# A nanobody against an ArsR-type helix-turn-helix domain

## The target surface

The surface considered here belongs to an HTH arsR-type domain-containing protein from the TACK group of archaea. It joins helical residues (Val6, Leu10, Tyr13, Arg14, Leu16, Glu19, Leu22, Arg23, Glu89 and Leu90) to loop residues (Asp17, Asn18, Asn91, Leu92 and Ile93). The patch is therefore largely greasy, with charged residues among the leucines and exposed backbone in its loops. Domains of this family typically bind DNA and regulate transcription.

Target sequence: MSIQEVREKLKVYRALDNEIRLRILLTLSKESPLAFSDIVRRVGVEKGLLAYHIGVLKSVGLVECRYERHSSKLSKYWLTDKARKVLKELNLI

The binder is a nanobody, a single antibody domain that usually meets its target through three loops, CDR1, CDR2 and CDR3. Its residues are numbered sequentially along the chain, not by an antibody scheme.

Starting nanobody: QVQLVETGGGLVQPGGSLRLSCTASGFTYKPTILTWYRQAPGKQRELVAVIVSFAGKANYTDSVRGRFTISRDNTKNMVYLQMNSLKPEDTAVYYCNVLLFLSWGQGTQVTVSS

A model of the two together, with the target as the first chain:
């Protein structure tokens, strides 16, 4: 395993080692995709804080977001295959 | 400096019980995911149990479900593995870990033999 691969793995693990981010990932593992408001409701944190943590998860490839082109900017959020693999390896799903 | 110390292993007959302990010190973070792994001779290290500290949620590999219980004492920074109904196939060196720590302790040997 190269030094770059180790650094990338560490970034993923840092993203997992947080209560709010882990709640987001487990929520999306049970149901994807979800709108932002659905995640807020299920995770139970303030919108700005949720947005911050989703940003962290997106930055390491654990969550992805897409707009529906014809909607009023409704975004949907998915758990990525990368996230599912890591969660399964850690026996969290 | 970060340190993981496992204790509580030993020799036990099939059907017996052991309680493993893990002291984790030197972390600047409060780990949210705490784990036990084991490695039998000639085999790869495998995940045995995981606990998510903030929710008290635990999960186990299928071969130990219902027999092993992972727990945490936040006041002493201790992690435990209660092992009941032990079988010869549970024979291994047991290691605790936290998700972000890339080093292993020396582990504690568990031997289940009649």
């Amino acid at each position: 395993m190269s030094i770059q691969e180790v650094r990338e793995k560490l970034k993923v693990y840092r993203a997992l080692d947080n209560e709010i981010r882990l709640r987001i990932l487990l929520t999306l593992s049970k149901e994807s995709p979800l709108a932002f408001s659905d995640i807020v409701r299920r995770v139970g944190v303030e919108k700005g804080l949720l947005a911050y943590h989703i940003g962290v998860l997106k930055s390491v490839g654990l969550v992805e977001c897409r707009y529906e082109r014809h909607s009023s900017k409704l975004s949907k959020y998915w758990l990525t295959d990368k996230a599912r693999k890591v969660l399964k390896e850690l026996n969290l799903i | 400096q970060v340190q993981l110390v496992e204790t509580g292993g030993g020799l036990v007959q099939p059907g017996g019980s052991l309680r493993l302990s893990c002291t984790a010190s030197g972390f600047t973070y409060k780990p949210t995911i705490l784990t036990w792994y084991r490695q039998a001779p000639g085999k790869q290290r495998e995940l045995v149990a995981v606990i998510v500290s903030f929710a008290g949620k635990a999960n186990y590999t299928d071969s130990v479900r219902g027999r092993f219980t992972i727990s945490r004492d936040n006041t002493k920074n201790m992690v435990y593995l209660q092992m009941n109904s032990l079988k010869p196939e549970d024979t291994a060196v047991y290691y605790c870990n936290v998700l972000l720590f890339l080093s292993w302790g020396q582990g504690t040997q568990v031997t289940v033999s009649s």

All structures and binding effects described here are calculated; nothing has been measured. The starting nanobody has no reliably modelled position on the target, so its contacts cannot be listed. Each mutant is compared with the best design so far, called the parent.

## The CDR loops of the nanobody

The first mutant combines leucine 100 to glycine and leucine 102 to glutamate, both in CDR3. Its predicted affinity is diminished relative to the parent, which is kept. The mutations remove two greasy side chains and add a negative charge, but neither model places the loop reliably, so contacts cannot explain the loss.

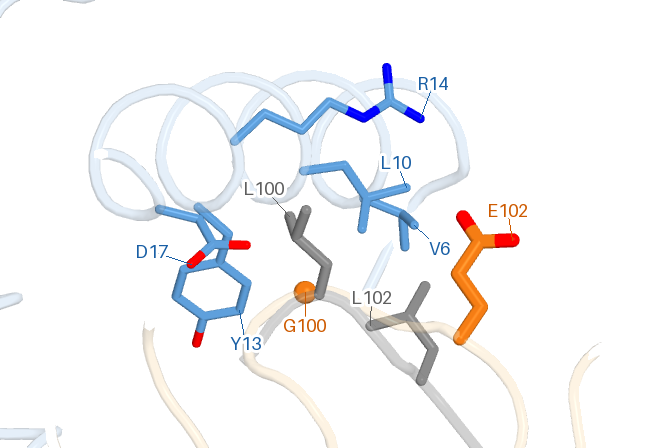
Close-up of leucine 100 to glycine and leucine 102 to glutamate, with the old side chains gray, the new ones orange and the target's Val6, Leu10, Tyr13, Arg14 and Asp17 blue. Only one of the repeated predictions is pictured each time, with dashes for its possible hydrogen bonds; the text follows the consensus of the predictions, so the two can differ.

Valine 50 to histidine in CDR2 and leucine 99 to tyrosine in CDR3 come next, and the result is a predicted loss of affinity. The parent stands. Both new side chains are larger and more polar than the old, which may suit these positions poorly, although no dependable pose shows what they meet.

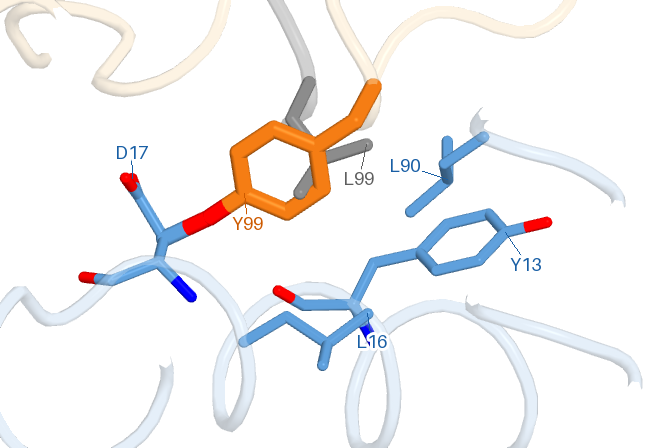
Close-up of leucine 99 to tyrosine, with the target's Tyr13, Leu16, Asp17 and Leu90.

Valine 52 to aspartate, in CDR2, and leucine 102 to glycine, in CDR3, together are expected to destabilize the complex, and the parent is retained. Aspartate puts a charge where a greasy side chain was, a likely handicap if residue 52 faces the target's leucines. The model is too uncertain to confirm this.

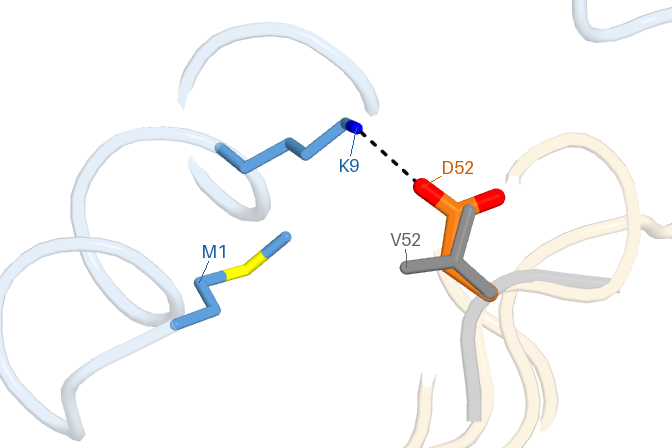
Close-up of valine 52 to aspartate, with the old binder laid onto the new pose and the target's Met1 and Lys9 shown.

In the mutant with proline 31 to glutamate in CDR1 and phenylalanine 54 to tryptophan in CDR2, the modelled bond with the target is weaker than in the parent, which remains in place. One mutation adds a charge and the other enlarges an aromatic ring. Without a trustworthy pose, the cause stays open.

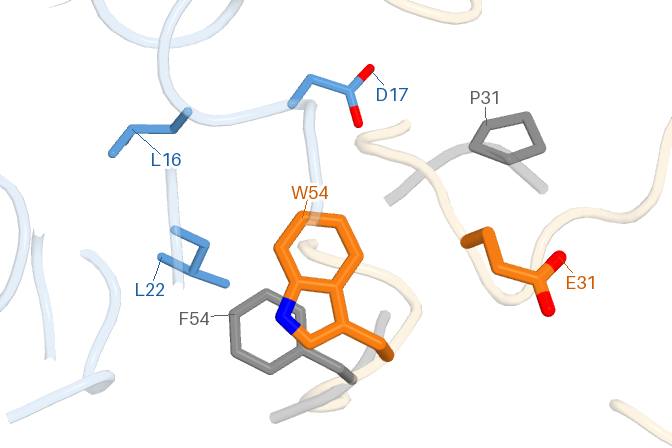
Close-up of proline 31 to glutamate and phenylalanine 54 to tryptophan, with the old binder laid onto the new pose and the target's Leu16, Asp17 and Leu22 shown.

Isoleucine 33 to tryptophan in CDR1, joined with valine 52 to tryptophan in CDR2, is, the way I see it, a predicted loss for binding. The parent is unchanged. Two much larger side chains arrive at once, so crowding is a reasonable inference, but neither design has contacts firm enough to test it.

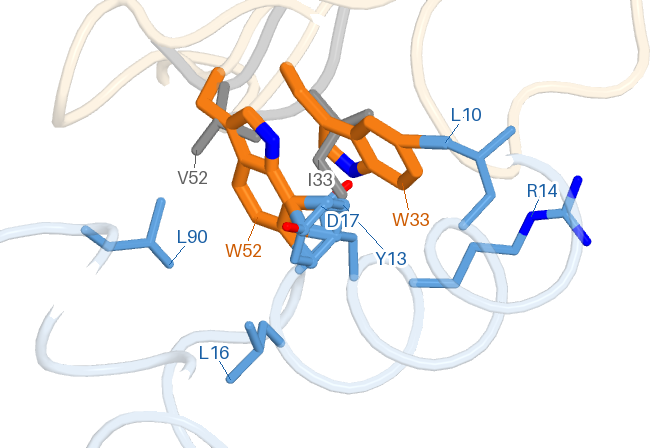
Close-up of isoleucine 33 to tryptophan and valine 52 to tryptophan, with the old binder laid onto the new pose and the target's Leu10, Tyr13, Arg14, Leu16, Asp17 and Leu90 shown.

The next mutant carries proline 31 to lysine, valine 50 to leucine and leucine 100 to histidine, one mutation in each CDR. Its computed affinity is diminished, and the parent is kept. The changes differ widely in character, and the unresolved pose gives no way to separate them.

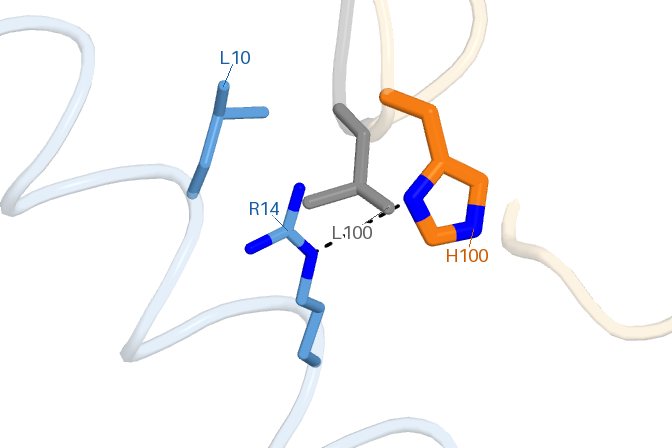
Close-up of leucine 100 to histidine, with the old binder laid onto the new pose and the target's Leu10 and Arg14 shown.

With isoleucine 33 to glycine, valine 52 to tyrosine and leucine 99 to serine, again one mutation per CDR, the prediction is a loss of affinity. The parent holds its place. Glycine and serine both remove greasy surface, which probably contributes, though the contacts themselves remain undefined.

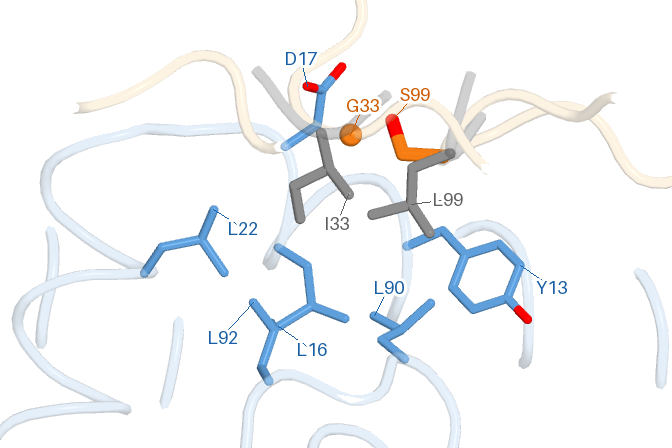
Close-up of isoleucine 33 to glycine and leucine 99 to serine, with the target's Tyr13, Leu16, Asp17, Leu22, Leu90 and Leu92.

Valine 50 to isoleucine in CDR2, with leucine 99 to tyrosine and leucine 100 to aspartate in CDR3, is predicted to destabilize the complex, and the parent is retained. The change at residue 50 is mild, whereas CDR3 becomes more polar and gains a charge. That contrast makes CDR3 the likelier source of the loss, but no secure contact supports the assignment.

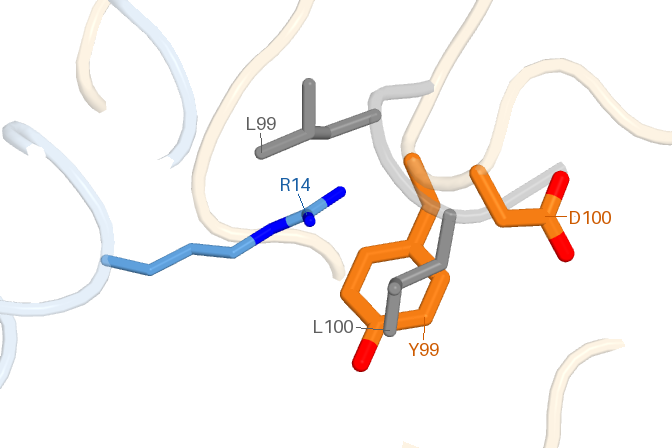
Close-up of leucine 99 to tyrosine and leucine 100 to aspartate, with the old binder laid onto the new pose and the target's Arg14 shown.

In the mutant with valine 52 to isoleucine in CDR2 and leucine 102 to glutamate in CDR3, the modelled bond is about as strong as in the parent, which is not replaced. Isoleucine preserves the greasy character of residue 52, which may help. Glutamate 102 is thus not clearly costly in this pairing, though one mutation could be masking the other.

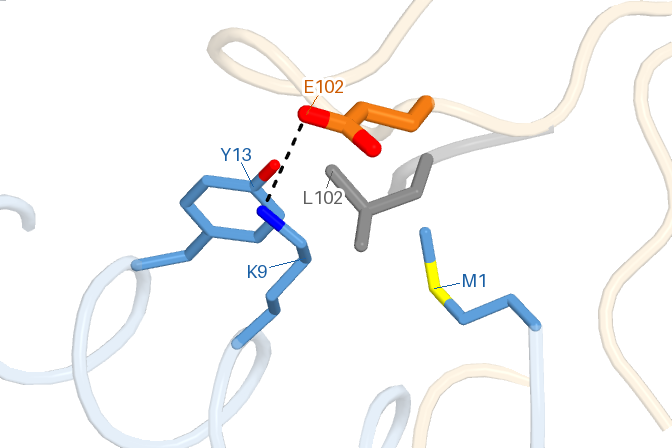
Close-up of leucine 102 to glutamate, with the old binder laid onto the new pose and the target's Met1, Lys9 and Tyr13 shown.

Leucine 34 to methionine in CDR1, added to leucine 100 to glycine and leucine 102 to glutamate in CDR3, is in my view a predicted loss for binding. The parent remains. The two CDR3 mutations already lose without the methionine, so methionine 34 need not be responsible. The pose is again too uncertain to say more.

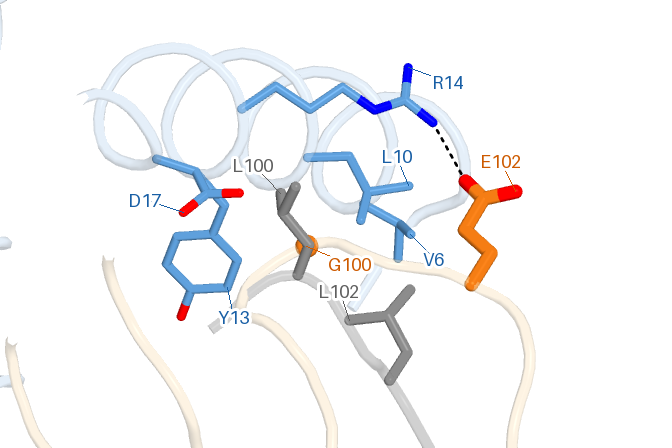
Close-up of leucine 100 to glycine and leucine 102 to glutamate in the mutant that also carries methionine 34, with the target's Val6, Leu10, Tyr13, Arg14 and Asp17.

## CDR2 and CDR3 beside the C-terminal residues

Lysine 57 to tyrosine, in CDR2, and leucine 99 to isoleucine, in CDR3, are made together, and the predicted affinity improves greatly. This mutant becomes the parent, and its position on the target is modelled with confidence. The side chain of tyrosine 57 hydrogen-bonds to the backbone of the target's Leu92 and rests against that residue. Isoleucine 99 lies against the target's Tyr13, Leu16, Asp17 and Leu90. Tyrosine plausibly suits its place because it offers both an aromatic ring and a polar group, but the gain belongs to the pair.

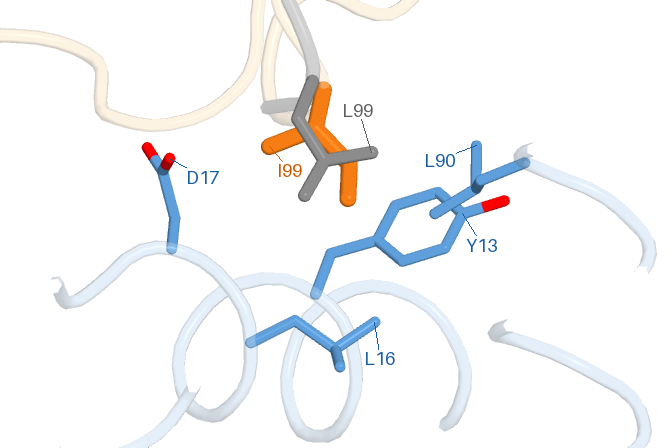
Close-up of leucine 99 to isoleucine, with the target's Tyr13, Leu16, Asp17 and Leu90.

## The aspartate 17 corner

Tyrosine 29 to arginine in CDR1 is combined with leucine 100 to glycine and phenylalanine 101 to threonine in CDR3, for a predicted gain in affinity. The mutant is the new parent. Tyrosine 29 has only a glancing contact with the target's Asp17, whereas arginine 29 sits against it and forms a salt bridge. Glycine 100 keeps only slight contact with the target's Leu10, Tyr13 and Arg14, where leucine 100 lay firmly against the last two. Residue 101 has no lasting contact before or after, and phenylalanine 54 gives up its contact with the target's Leu26. The new pairing of opposite charges is the likeliest benefit, though the three mutations are not separated.

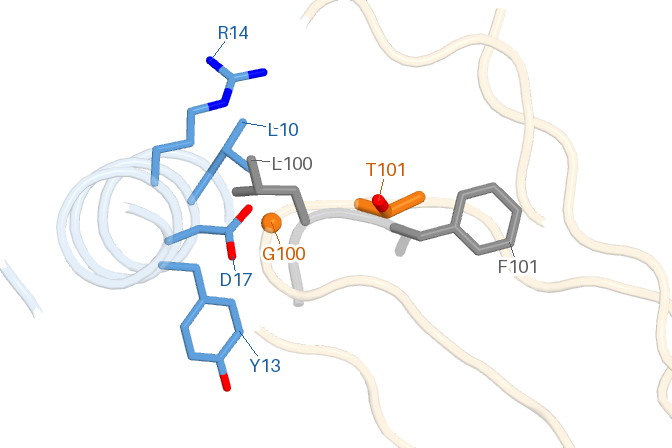
Close-up of leucine 100 to glycine and phenylalanine 101 to threonine, with the target's Leu10, Tyr13, Arg14 and Asp17.

Arginine 29 to threonine and isoleucine 33 to leucine, both in CDR1, are predicted to destabilize the complex severely, so the parent is kept. Threonine 29 no longer holds the target's Asp17, and the salt bridge is gone. Leucine 33 keeps its backbone hydrogen bond to Asp17 and its contact with the target's Leu22, but exchanges Leu16 for Leu92. The lost charge pairing probably accounts for much of the damage, with a share from residue 33 still possible.

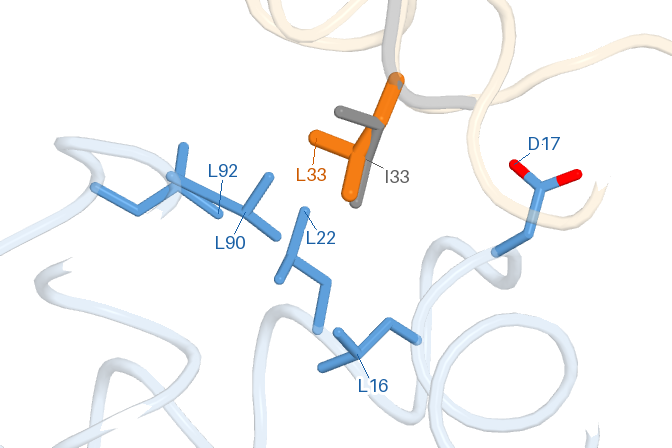
Close-up of isoleucine 33 to leucine, with the target's Leu16, Asp17, Leu22, Leu90 and Leu92.

In the mutant with threonine 32 to tyrosine in CDR1, and phenylalanine 54 to tyrosine and tyrosine 57 to phenylalanine in CDR2, the modelled bond is weaker than in the parent, which stands. Tyrosine 32 keeps the contacts with the target's Asp17 and Asn18, including the backbone hydrogen bond to Asp17, and adds Glu19. Tyrosine 54 keeps Glu19 but leaves Leu22 and Arg23. Phenylalanine 57 still touches Leu92, without the hydrogen bond to its backbone. The losses in CDR2 seem to outweigh the addition in CDR1.

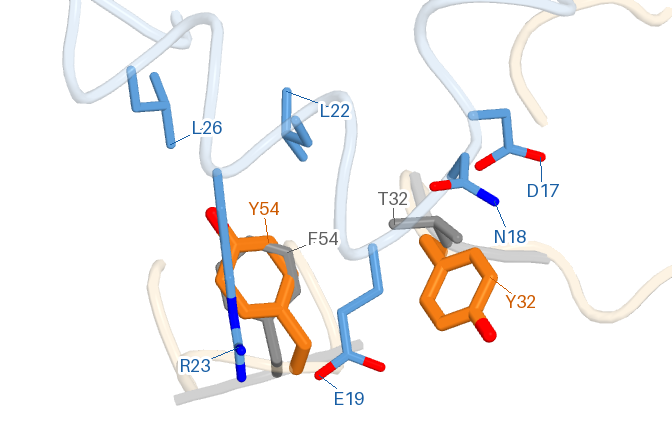
Close-up of threonine 32 to tyrosine and phenylalanine 54 to tyrosine, with the target's Asp17, Asn18, Glu19, Leu22, Arg23 and Leu26.

Isoleucine 33 to lysine in CDR1, together with phenylalanine 54 to tyrosine in CDR2, is, as I read it, a large predicted loss for binding. The parent is retained. In the parent, isoleucine 33 rests against the target's Leu16 and Leu22, and phenylalanine 54 against Glu19, Leu22 and Arg23. The mutant has no dependable pose. A charged lysine is probably a poor match for those leucines, although tyrosine 54 may share the blame.

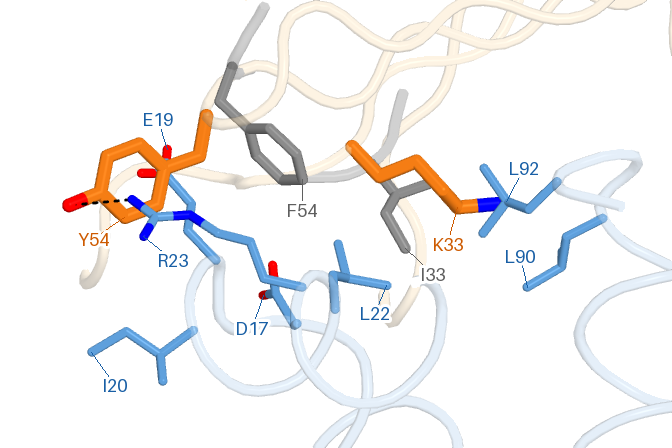
Close-up of isoleucine 33 to lysine and phenylalanine 54 to tyrosine, with the target's Asp17, Glu19, Ile20, Leu22, Arg23, Leu90 and Leu92.

## Between aspartate 17 and asparagine 91

Isoleucine 33 to valine, tyrosine 57 to phenylalanine and isoleucine 99 to arginine place one mutation in each CDR, and the computed affinity is greatly diminished. The parent carries on. Its isoleucine 99 touches the target's Tyr13, Leu16, Asp17 and Leu90, and its tyrosine 57 hydrogen-bonds to the backbone of Leu92; the mutant's own contacts cannot be trusted. Arginine 99, a charge in a mostly greasy setting, is the most drastic change and a likely contributor.

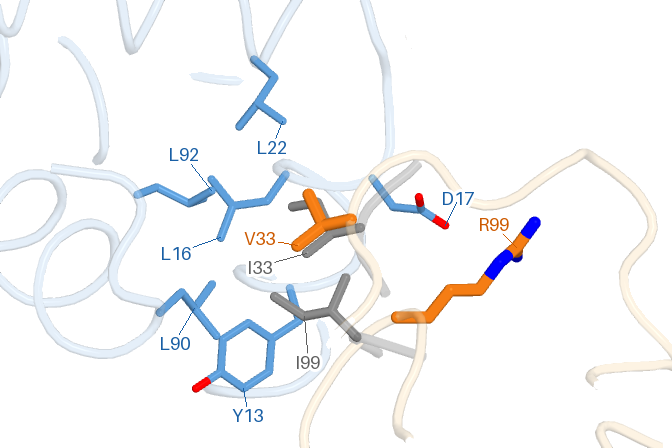
Close-up of isoleucine 33 to valine and isoleucine 99 to arginine, with the target's Tyr13, Leu16, Asp17, Leu22, Leu90 and Leu92.

Valine 50 to glutamine, in CDR2, and glycine 100 to tyrosine, in CDR3, bring a large predicted loss of affinity, and the parent is kept. Valine 50 lies against the target's Asn91 and Leu92, while glycine 100 has only light contact with Leu10, Tyr13 and Arg14. The mutant loses its reliable pose. A bulky ring in place of glycine may crowd the contact, but glutamine 50 could matter as much.

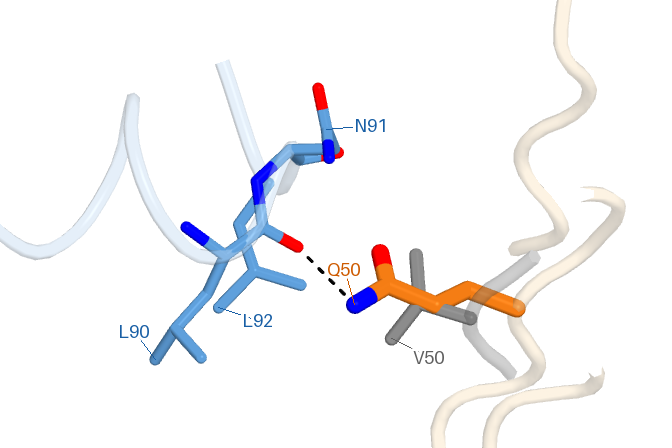
Close-up of valine 50 to glutamine, with the target's Leu90, Asn91 and Leu92.

Threonine 32 to valine in CDR1 and alanine 55 to aspartate in CDR2 are predicted to stabilize the complex, and this mutant becomes the parent. Valine 32 keeps every contact of threonine 32: the backbone hydrogen bond to the target's Asp17 and the touch on Asp17 and Asn18. Residue 55 has no lasting contact before or after. Elsewhere, isoleucine 33 gains the target's Leu92, while tyrosine 57 loses its hydrogen bond to the Leu92 backbone. These contacts do not clearly explain the gain.

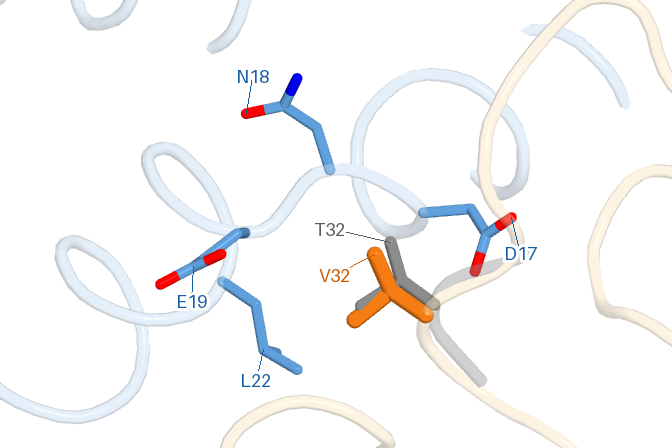
Close-up of threonine 32 to valine, with the target's Asp17, Asn18, Glu19 and Leu22.

In the mutant with isoleucine 33 to tyrosine in CDR1, and tyrosine 57 to isoleucine and asparagine 59 to histidine in CDR2, the modelled bond is far weaker than in the parent, which stays. In the parent, isoleucine 33 rests against the target's Leu16, Leu22 and Leu92, and the side chains of tyrosine 57 and asparagine 59 both hydrogen-bond to the backbone of Asn91. The mutant has no reliable pose. Isoleucine 57 cannot make such a side-chain hydrogen bond, a probable part of the loss.

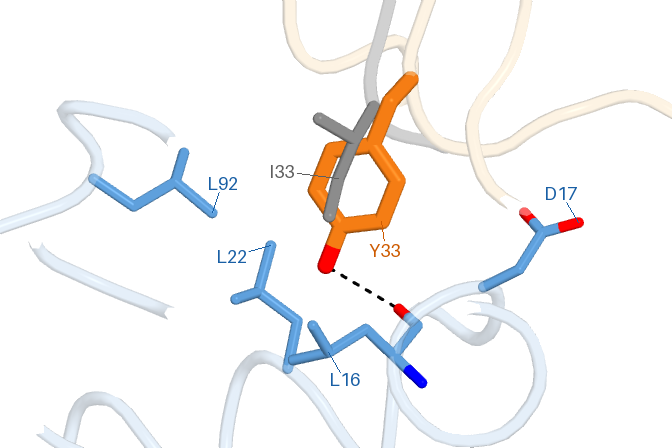
Close-up of isoleucine 33 to tyrosine, with the target's Leu16, Asp17, Leu22 and Leu92.

## The final complex

The best design is the mutant carrying valine 32 and aspartate 55, built on the two earlier gains. Its predicted binding is far better than that of the starting nanobody, and its interface is modelled with confidence. Whether it binds in reality is unknown.

Final nanobody: QVQLVETGGGLVQPGGSLRLSCTASGFTRKPVILTWYRQAPGKQRELVAVIVSFDGYANYTDSVRGRFTISRDNTKNMVYLQMNSLKPEDTAVYYCNVIGTLSWGQGTQVTVSS

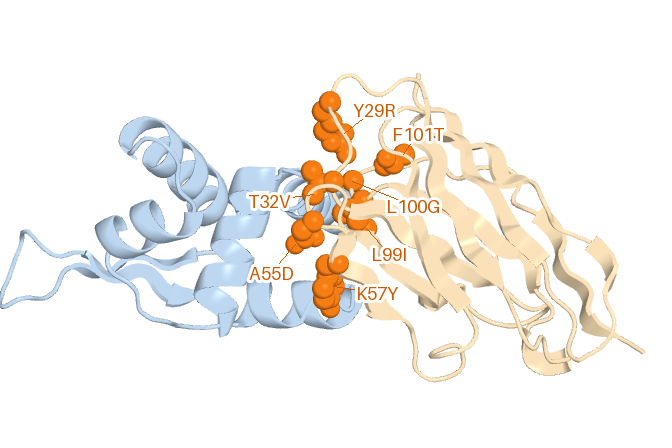
The whole final complex, with the target pale blue, the binder pale orange and the side chains that differ from the start shown as orange spheres.

## What this surface wants from a binder

The predictions favor a positive charge at binder residue 29, facing the target's Asp17. Arginine arrives with a gain and its removal accompanies a heavy loss, though other mutations are present both times. Beside it, residue 32 needs little from its side chain, since its hydrogen bond to Asp17 comes from the backbone; valine appears in a gain and tyrosine in a loss.

At the greasy centre, the predictions favor isoleucine at residue 33, against Leu16, Leu22 and Leu92. Glycine, valine, leucine, lysine, tyrosine and tryptophan all appear there in losing mutants, but never alone. Isoleucine also looks best at residue 99, against Tyr13 and Leu90, where tyrosine, serine and arginine accompany losses. Phenylalanine 54 covers Glu19, Leu22 and Arg23, and neither tyrosine nor tryptophan improves on it in the combinations examined.

Along the C-terminal loop, a side chain that is both aromatic and able to hydrogen-bond seems best at residue 57; phenylalanine and isoleucine occur only in losses. Asparagine 59 adds a side-chain hydrogen bond to the backbone of Asn91, and tyrosine 60 adds one from its own backbone. Valine 50 touches Asn91 and Leu92, and no replacement there brings a gain. Valine 52 meets Leu22 and tolerates isoleucine at best, while aspartate, tyrosine and tryptophan accompany losses.

The tip of CDR3 is less settled. Glycine 100 appears in both losing and winning mutants, so its value seems to depend on its surroundings. Leucine 102 touches Leu10 in the final model, yet glutamate there is once nearly neutral. Overall, the predictions favor small or medium greasy side chains over the leucines, a positive charge at Asp17 and hydrogen bonds to the loop backbone. They advise against placing charge or excess bulk in the greasy centre.